The target is a sigma-70 family RNA polymerase sigma factor from Eubacteriales, possibly a single domain of it, and the binder is an antibody Fv with a heavy chain (HC) and a light chain (LC).

Target sequence: MKKIPITDYLYADSETGAQRLNCSRATRSALKAVLPQVIRRELTPQQRRCLELRFGKMMSQQEIARELHVSQPTVSRHLKTALGTLSNRLYYCKSALSRANDSWIKYLE

Starting Fv: VH: QVQLVQSGAEVKKPGSSVKVSCKVSGGSFSDQAVNWVRQAPGQGLEWMGRIIPGLRLENYAQKFQGRVTITADESTSTAYMELSSLRSEDTAVYYCARGDKKLGRRIWGQGTMVTVSS VL: DIQMTQSPSSLSASVGDRVTITCQASQDIYKRVNWYQHKPGKAPNLLISDASTLITGVPSRFSGSGSGTHFTFTISSLQPEDIATYYCQHYNVMDPSTFGQGTKLEIK

This is the structural model for those sequences.
Amino acid sequence: MKKIPITDYLYADSETGAQRLNCSRATRSALKAVLPQVIRRELTPQQRRCLELRFGKMMSQQEIARELHVSQPTVSRHLKTALGTLSNRLYYCKSALSRANDSWIKYLE
Amino acid sequence: QVQLVQSGAEVKKPGSSVKVSCKVSGGSFSDQAVNWVRQAPGQGLEWMGRIIPGLRLENYAQKFQGRVTITADESTSTAYMELSSLRSEDTAVYYCARGDKKLGRRIWGQGTMVTVSS
Amino acid sequence: DIQMTQSPSSLSASVGDRVTITCQASQDIYKRVNWYQHKPGKAPNLLISDASTLITGVPSRFSGSGSGTHFTFTISSLQPEDIATYYCQHYNVMDPSTFGQGTKLEIK
């Protein structure tokens, strides 16, 4: 299985805005720093485990289903909900960081 | 630049199924969502569903849940939309669409006319 | 699924006029709204993403604003080539999407 970072999937329709916001190195770094906290605080244990197996251990949904003794559709739902939650939380953070960067940016950093 | 080429027009009988293909070239396939949108004659745009190919994660509009199946084949860079139990009101032009990160735009296929008549 | 209620359903205006179209979402969607232009015989054309972000190559007379449940699309000075049907769309890659019913724009 070829590896694509979880952050690329969070913005898997990046025809414009998501790609432009991700061009800022500081913004990308800040979002990556927040990601572990969102995973720990906002996801169920099952959702977290599915994310870890999918992106940490590079397992397919079918392999995860066997590992966790659940159906593959259950794994799919967990991943979809997990990625949706992460995307929503990061979207707010991204908007706030863009505004903060615009306000402070050019002479503070 | 990303291009999306869809399969040709189809004429179908009520109760049958149709499967429309959407071949993506000129960009990465697995990390960008492929959306399916249709427009019936005299009607507005209607979103049907989407797949993220590399994750094999799908979302469907509630109206089509149970009748639509969207799949992707990474080896051929092709997405598919299958609509079952066809009715006359499913007569429409069906489009696939996805982003082109380099151009900063959304790219649409040429459309596939599906006609459902007895 | 989220409902997108677009207003007006049709609109007639003169070249040079300021045109405004609105869209209401059935729940808070923050800034997750796209605006499309659709001309007969052509593929839909994405103009605005994320409520206010102008897509590359789109003329600056087009703009969008709003957050939460109420969104506005504006053409600052209507041109003859702007005859089209315009759609708002709730779009979030991990959620189902919905188009508004459309606004048919005609030139007087």
């Amino acid at each position: 299985m070829k590896k694509i970072p979880i952050t690329d999937y969070l913005y898997a329709d990046s025809e414009t805005g998501a790609q432009r916001l991700n061009c800022s190195r500081a913004t990308r770094s800040a979002l990556k720093a927040v990601l572990p906290q969102v995973i720990r605080r906002e996801l169920t244990p099952q959702q977290r485990r599915c994310l870890e197996l999918r992106f940490g251990k590079m397992m397919s949904q079918q392999e995860i289903a066997r590992e966790l003794h659940v159906s593959q559709p259950t794994v799919s739902r967990h991943l979809k909900t997990a990625l949706g939650t992460l995307s929503n939380r990061l979207y707010y953070c991204k908007s706030a960081l863009s505004r903060a960067n615009d306000s402070w940016i050019k002479y503070l950093e | 630049q990303v291009q999306l080429v869809q399969s040709g027009a189809e004429v179908k009988k009520p109760g049958s199924s149709v499967k429309v293909s959407c071949k993506v070239s000129g960009g990465s396939f697995s990390d960008q969502a492929v959306n399916w949108v249709r427009q019936a004659p005299g009607q507005g745009l209607e979103w049907m569903g989407r797949i993220i190919p590399g994750l094999r994660l799908e979302n469907y509009a509630q109206k089509f849940q149970g009748r639509v199946t969207i799949t992707a084949d990474e080896s051929t860079s092709t997405a598919y939309m299958e609509l079952s139990s066809l009715r006359s009101e499913d007569t429409a032009v069906y489009y696939c669409a996805r982003g082109d990160k380099k151009l900063g735009r959304r790219i649409w296929g040429q459309g596939t006319m599906v006609t459902v008549s007895s | 699924d989220i409902q997108m209620t677009q207003s007006p359903s049709s609109l007639s205006a003169s070249v040079g006029d300021r045109v405004t179209i609105t869209c209401q979402a059935s729940q808070d969607i923050y800034k997750r709204v796209n605006w499309y232009q659709h001309k007969p015989g052509k593929a839909p054309n994405l103009l605005i993403s994320d409520a206010s972000t102008l897509i590359t190559g789109v003329p600056s007379r087009f703009s969008g604003s709003g957050s939460g449940t109420h969104f506005t699309f504006t053409i600052s000075s209507l041109q003859p080539e702007d005859i089209a049907t315009y759609y708002c769309q709730h779009y979030n890659v991990m959620d189902p999407s919905t188009f508004g019913q459309g606004t048919k724009l005609e030139i007087k």

The site combines an acidic loop, Asp13 to Glu15, with helical surfaces around Tyr9, Phe55 and the stretch from Ser76 to Ser95. Numbering runs sequentially along each chain. Antibody residues carry HC or LC, and all others belong to the target. Every structure and binding effect here is a model prediction, and experiments might show otherwise.

Each design is built from the incumbent, the best design so far, and compared with it.

## Design 1: HC 31 and 54, LC 30

HC D31Y, HC G54L and LC Y30E together are predicted to impair binding severely. The model finds no reliable complex. In the incumbent, LC Tyr30 of CDR-L1 lies against Tyr91, Tyr92 and Ser95, an aromatic patch that plausibly suits glutamate poorly. HC Gly54 of CDR-H2 hydrogen-bonds to Arg54 through its backbone, where leucine may not fit.

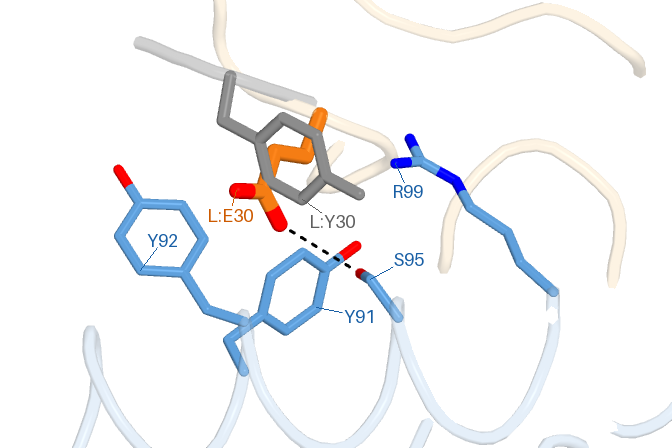
LC Y30E beside target Tyr91, Tyr92, Ser95 and Arg99, with old side chains gray, new ones orange and target residues blue in all close-ups. The close-ups each come from a single predicted structure, whose polar contacts are dashed; the description keeps to bonds found in a majority of the models.

## Design 2: HC 106, LC 91

With HC R106T and LC Y91S, predicted binding is reduced. HC Arg106 in CDR-H3 forms salt bridges with Asp13 and Glu15, whereas threonine offers Glu15 only contact and a hydrogen bond to its backbone. In CDR-L3, LC Ser91 trades the tyrosine's contact with Asp13 for Ser14 and Glu15. The pose shifts, and HC Ala33 and HC Ile52 release Ala12. The acidic loop probably misses its positive partner.

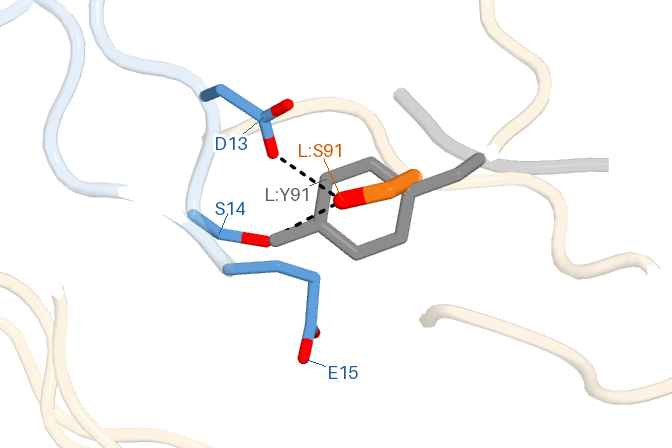
LC Y91S with target Asp13, Ser14 and Glu15.

## Design 3: LC 32 and 94

A design carrying LC R32E and LC M94Y is far less likely to bind, by the model. No dependable pose emerges. LC Arg32 normally hydrogen-bonds to Asn88 and the Ser87 backbone while resting against Tyr91, and glutamate cannot donate those bonds. LC Met94 fits against Leu83 and Gly84, where a rigid ring may be awkward.

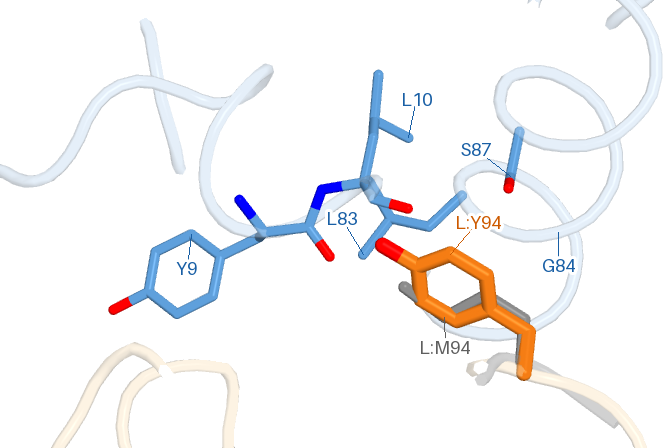
LC M94Y, laid onto the incumbent's pose, near target Tyr9, Leu83, Gly84 and Ser87.

## Design 4: HC 55 and 56, LC 30

Predicted binding falls sharply with HC L55M, HC R56F and LC Y30Q. The complex is too uncertain to read. HC Leu55 nestles against Tyr9 and Phe55, while HC Arg56 only grazes Gln61. Altering that hydrophobic fit while removing the LC Tyr30 ring may weaken two separate patches at once.

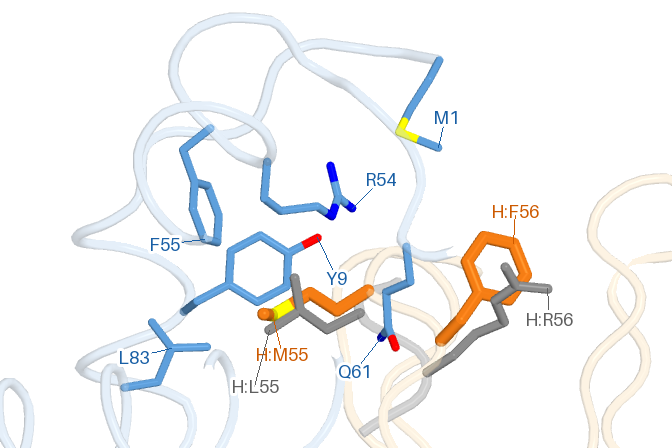
HC L55M and HC R56F near target Tyr9, Arg54, Phe55 and Gln61.

## Design 5: LC 30 and 32

The CDR-L1 pair LC Y30W and LC R32G is predicted to impair binding greatly. The model cannot settle on a placement. Tryptophan keeps an aromatic ring but adds bulk, and glycine removes the whole side chain that engages Ser87, Asn88 and Tyr91. Either could be responsible.

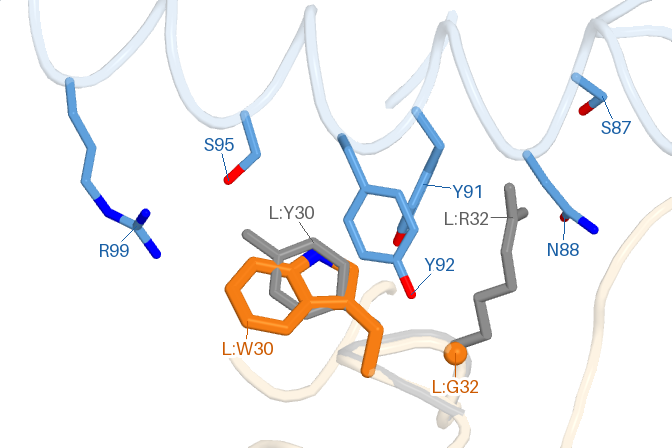
LC Y30W and LC R32G, laid onto the incumbent's pose, by target Ser87, Asn88, Tyr91 and Tyr92.

## Design 6: HC 33 and 54, LC 32

When HC A33D, HC G54N and LC R32F are combined, predicted binding is much reduced. No trustworthy pose results. HC Ala33 of CDR-H1 pairs backbone to backbone with Ala12, so aspartate could bring an unwelcome charge near the acidic loop. Asparagine may crowd the close approach to Arg54, and phenylalanine cannot reproduce the hydrogen bonds of LC Arg32.

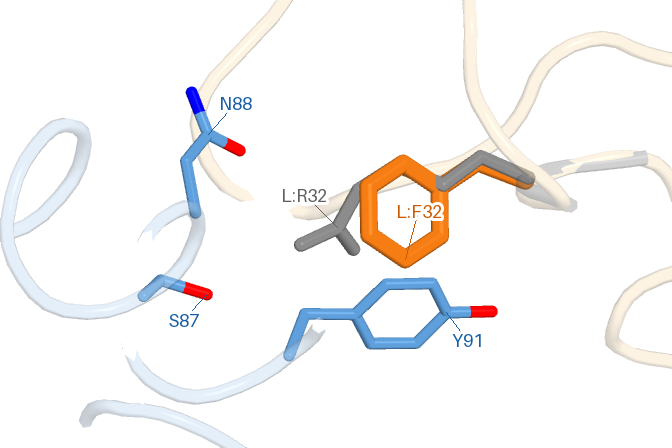
LC R32F, laid onto the incumbent's pose, with target Ser87, Asn88 and Tyr91.

## Design 7: LC 50 and 55

LC D50I and LC I55P, both in CDR-L2, make the Fv less likely to bind, by the model. LC Asp50 touches and hydrogen-bonds to Tyr91, but isoleucine contacts Arg20 instead. Proline makes fuller contact with Thr16, yet the heavy chain loses its hold on Ala12 and LC Lys31 its backbone bond to Tyr91. The new contacts apparently fail to repay these losses.

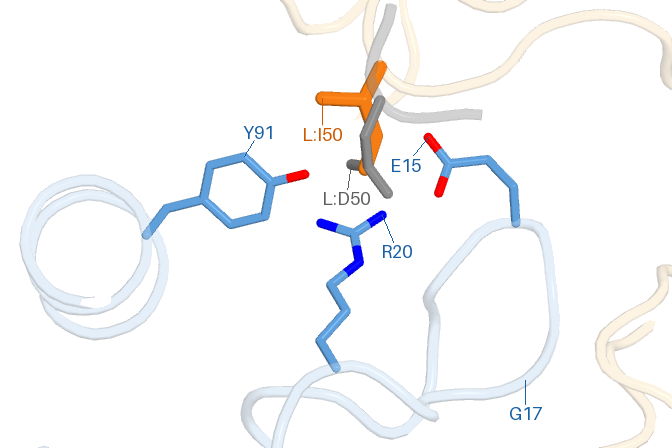
LC D50I among target Glu15, Gly17, Arg20 and Tyr91.

## Design 8: HC 56, LC 95 and 97

With HC R56E, LC D95K and LC S97R, predicted binding is improved. In CDR-L3, LC Ser97 has no lasting target contact, but arginine forms salt bridges with Asp13 and Glu15 and bonds to the Asp13 backbone. HC Arg50 also gains a salt bridge to Asp13, HC Lys101 meets Gly17, and the HC Glu56 backbone bonds to Gln61.

LC 95 makes no steady contact before or after. Better charge pairing with the acidic loop is the likeliest explanation, although no mutation is tested alone. All three are carried forward in the new incumbent.

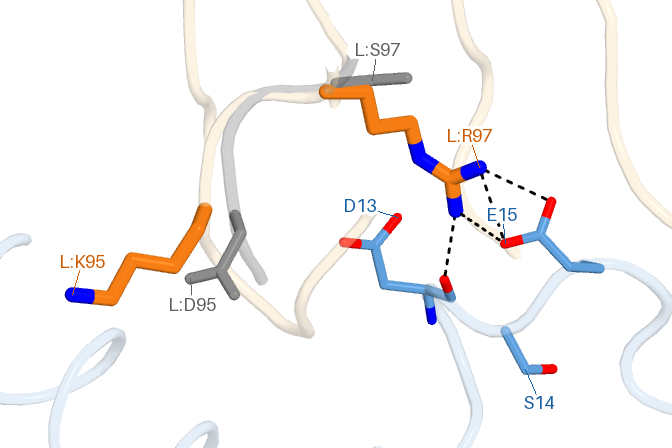
LC S97R and LC D95K with target Asp13, Ser14 and Glu15.

## Design 9: HC 52, LC 97

HC I52V with LC R97S is predicted to impair binding. In CDR-H2, HC Ile52 spans Tyr9 and Ala12, while the shorter valine reaches only Tyr9. Serine gives up both salt bridges of LC Arg97, and the bridge from HC Arg50 to Asp13 disappears too. This suggests that the two arginines work together, though the valine may share the blame.

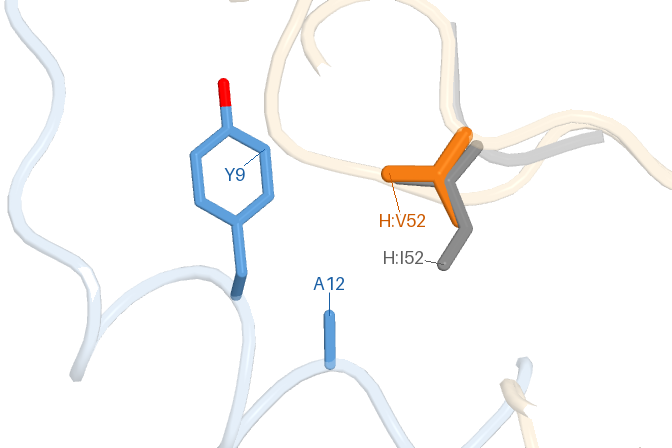
HC I52V beside target Tyr9 and Ala12.

## Design 10: HC 106, LC 91

HC R106T and LC Y91S, the pair from design 2, are now predicted to improve binding. HC Thr106 gives up the arginine's salt bridge to Glu15 but keeps a hydrogen bond to that residue's backbone. LC Ser91, like the tyrosine in this background, only brushes the target. LC Met94 gains contact with Asp13, and the HC Leu55 backbone bonds to Arg54.

With LC Arg97 and HC Arg50 serving the acidic loop, HC Arg106 is probably redundant, and smaller side chains may let the loop settle. Both mutations join the incumbent.

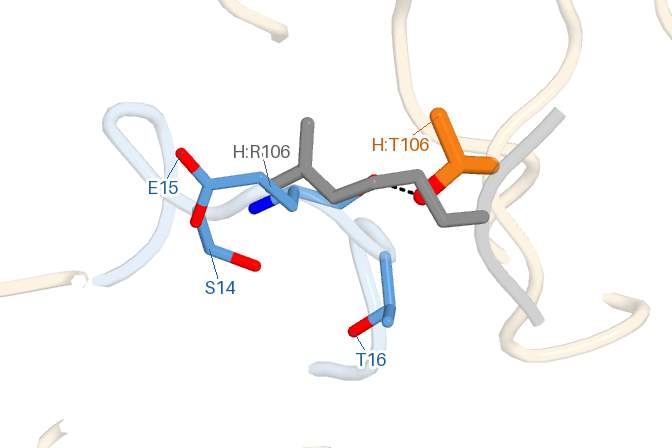
HC R106T with target Ser14, Glu15 and Thr16.

## Design 11: LC 93 and 94

Predicted binding is reduced by LC V93Q and LC M94E in CDR-L3. Glutamine hydrogen-bonds to Ser87, which valine merely touches. Glutamate bonds to Thr85 but abandons the methionine's contacts with Asp13, Lys80 and Leu83. Extra polar bonds seem a poor exchange for a flexible hydrophobic side chain wedged between loop and helix.

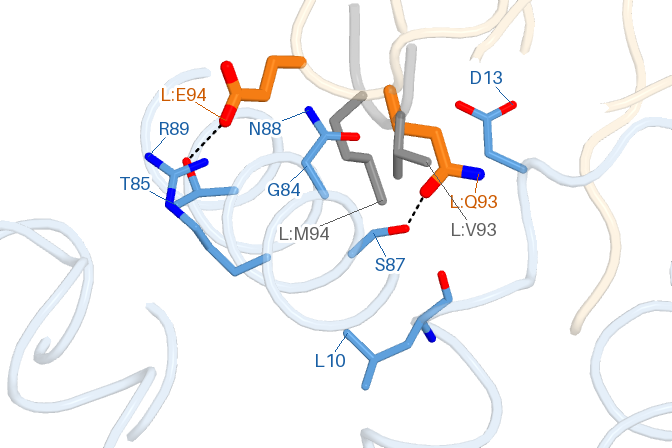
LC M94E and LC V93Q near target Asp13, Gly84, Thr85, Ser87 and Asn88, with the old binder laid onto the new pose.

## Design 12: HC 105 and 106

By the model, HC R105L and HC T106V leave the Fv much less likely to bind. Its position becomes uncertain. Valine resembles threonine in shape but lacks a hydroxyl to offer the Glu15 backbone. HC Arg105 only skims Glu15 and Thr16, yet its charge may matter. Two nonpolar residues probably suit this acidic surface badly.

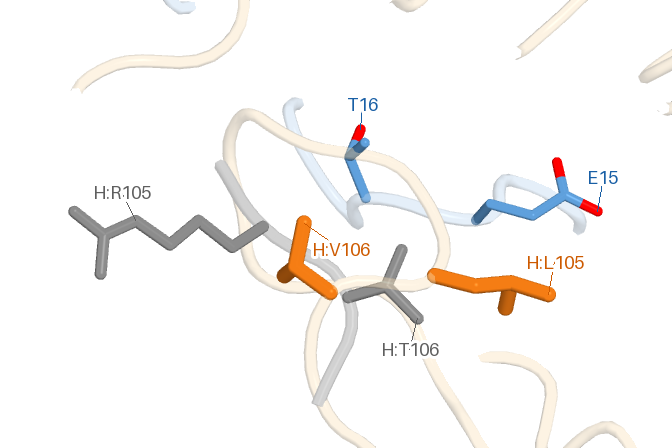
HC R105L and HC T106V, laid onto the incumbent's pose, by target Glu15 and Thr16.

## Design 13: LC 30 and 97

LC Y30I with LC R97M brings a large reduction in predicted binding. Isoleucine still touches Tyr91 and Tyr92. Methionine reaches Glu15 but forms no salt bridges, and the neighboring LC Val93 loses Ser87 while LC Met94 loses its backbone bond to Asp13. The contacts point toward the missing charge, suggesting that length alone cannot replace arginine.

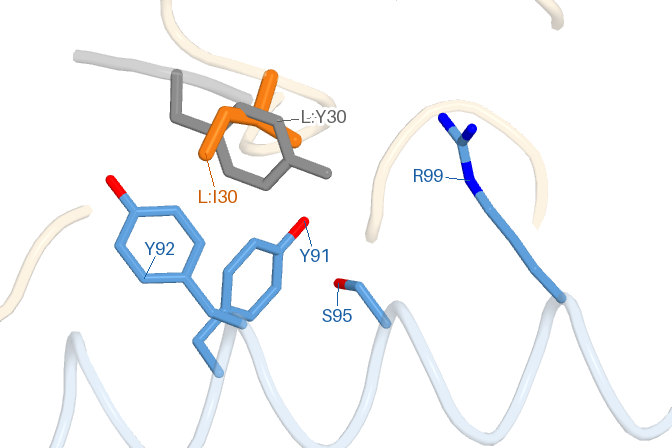
LC Y30I against target Tyr91, Tyr92, Ser95 and Arg99.

## Design 14: HC 33 and 35, LC 30

Together, HC A33S, HC N35G and LC Y30S are predicted to impair binding. HC Ser33 bonds to Ser14 and Glu15 in place of Ala12, and HC 35 stays marginal. LC Ser30 keeps Tyr91 but loses Tyr92. The pose moves, breaking the salt bridge from HC Arg50 to Asp13, so the new hydrogen bonds appear to come with a poorer overall fit.

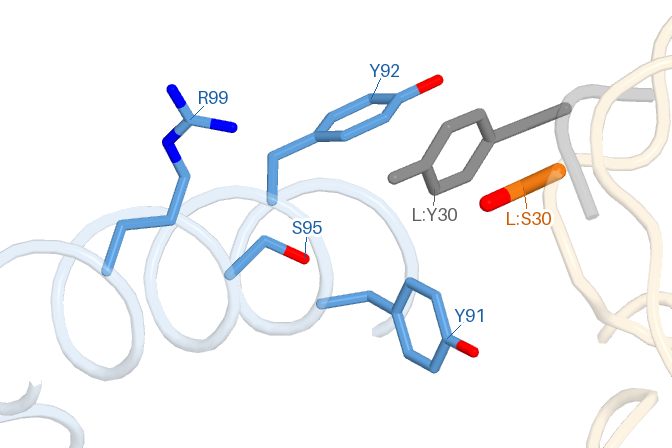
LC Y30S with target Tyr91, Tyr92, Ser95 and Arg99.

## Design 15: HC 55, LC 32 and 97

For HC L55P, LC R32Y and LC R97V, predicted binding drops steeply. No convincing complex forms in the model. Proline could distort a backbone that bonds to Arg54 and Gln61, tyrosine may miss Asn88, and valine cannot pair with Asp13 or Glu15. With three patches disturbed, their shares cannot be separated.

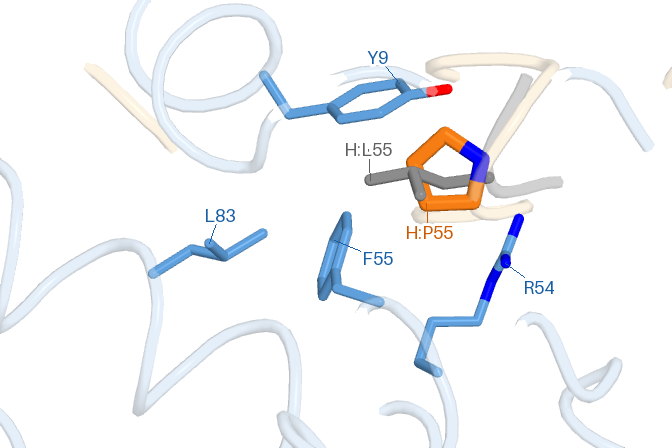
HC L55P near target Tyr9, Arg54, Phe55 and Leu83.

## Design 16: HC 31 and 104, LC 50

The combination of HC D31Y, HC G104D and LC D50E is less likely to bind, by the model. HC Tyr31 removes a like-charge encounter with Asp8 and lies against Asp8 and Tyr9. HC Asp104 adds a hydrogen bond to Thr16, and LC 50 remains peripheral. However, LC Tyr30 and LC Arg32 both lose contact with Tyr91, which may outweigh those local gains.

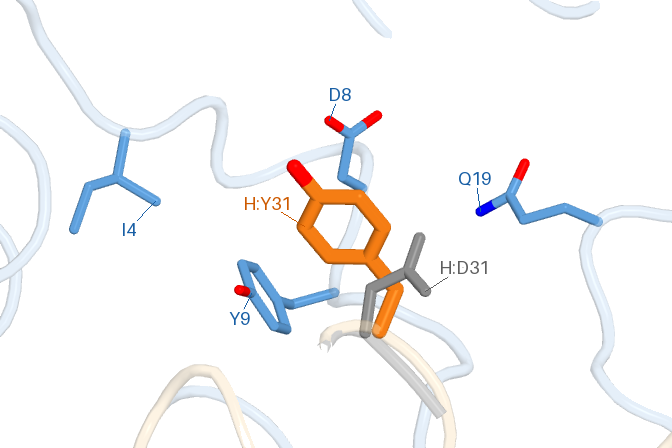
HC D31Y among target Ile4, Asp8, Tyr9 and Gln19.

## Design 17: HC 33, LC 32

HC A33L and LC R32K are predicted to impair binding heavily. The model offers no secure pose. Leucine may obstruct the backbone pairing with Ala12. Lysine preserves the charge of LC Arg32 but lacks its flat guanidinium group, which can hydrogen-bond to Asn88 while lying against Tyr91.

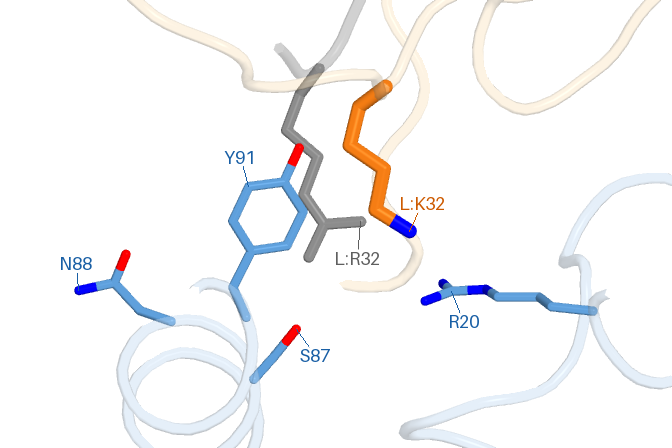
LC R32K, laid onto the incumbent's pose, with target Arg20, Ser87, Asn88 and Tyr91.

## Design 18: HC 32, LC 91 and 97

With HC Q32G, LC S91Y and LC R97S, predicted binding is greatly reduced. Glycine drops the faint contacts of HC Gln32, and the restored LC Tyr91 presses against Asp13, Ser14 and Glu15. The pose shifts, losing the Ala12 backbone pairing and the salt bridges of both LC Arg97 and HC Arg50. As in design 2, the acidic loop appears short of positive partners.

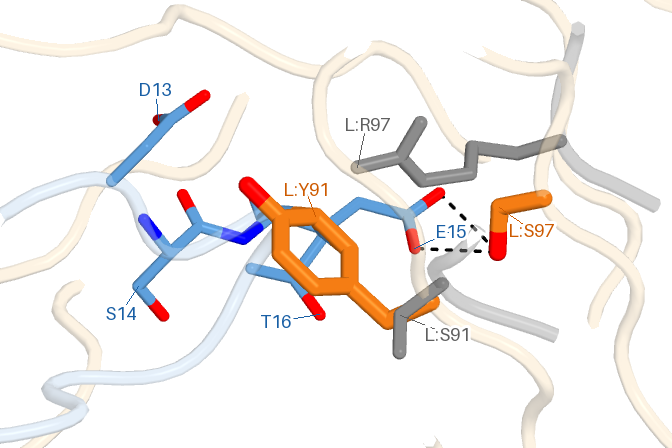
LC S91Y and LC R97S with target Asp13, Ser14, Glu15 and Thr16.

## The resulting antibody

Design 10 is the best overall, carrying HC R56E, HC R106T, LC D95K, LC S97R and LC Y91S. Its interface is modelled with confidence, and its predicted binding is much improved over the start.

Final Fv: VH: QVQLVQSGAEVKKPGSSVKVSCKVSGGSFSDQAVNWVRQAPGQGLEWMGRIIPGLELENYAQKFQGRVTITADESTSTAYMELSSLRSEDTAVYYCARGDKKLGRTIWGQGTMVTVSS VL: DIQMTQSPSSLSASVGDRVTITCQASQDIYKRVNWYQHKPGKAPNLLISDASTLITGVPSRFSGSGSGTHFTFTISSLQPEDIATYYCQHSNVMKPRTFGQGTKLEIK

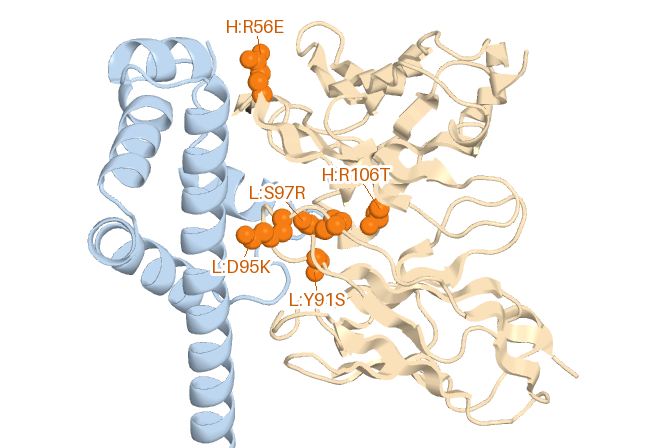
The final complex, with the target pale blue, the binder pale orange and side chains that differ from the start as orange spheres.

The predictions favor well-placed positive charge at Asp13 and Glu15, supplied by LC Arg97 and HC Arg50. With those in place, they prefer the small, polar pair HC Thr106 and LC Ser91. Around Tyr9, Ala12 and Phe55, they favor aliphatic HC Ile52 and HC Leu55, with small HC Ala33 and HC Gly54 making backbone bonds. Along the helix from Ser76 to Tyr92, they favor hydrophobic HC Leu57 and LC Met94, the ring of LC Tyr30, and arginine at LC 32.

Because the mutations come in groups, these single-position preferences remain inferences. The predictions argue against stripping the acidic loop of its arginine partners, crowding the close backbone contacts, and trading established hydrophobic or aromatic contacts for extra hydrogen bonds.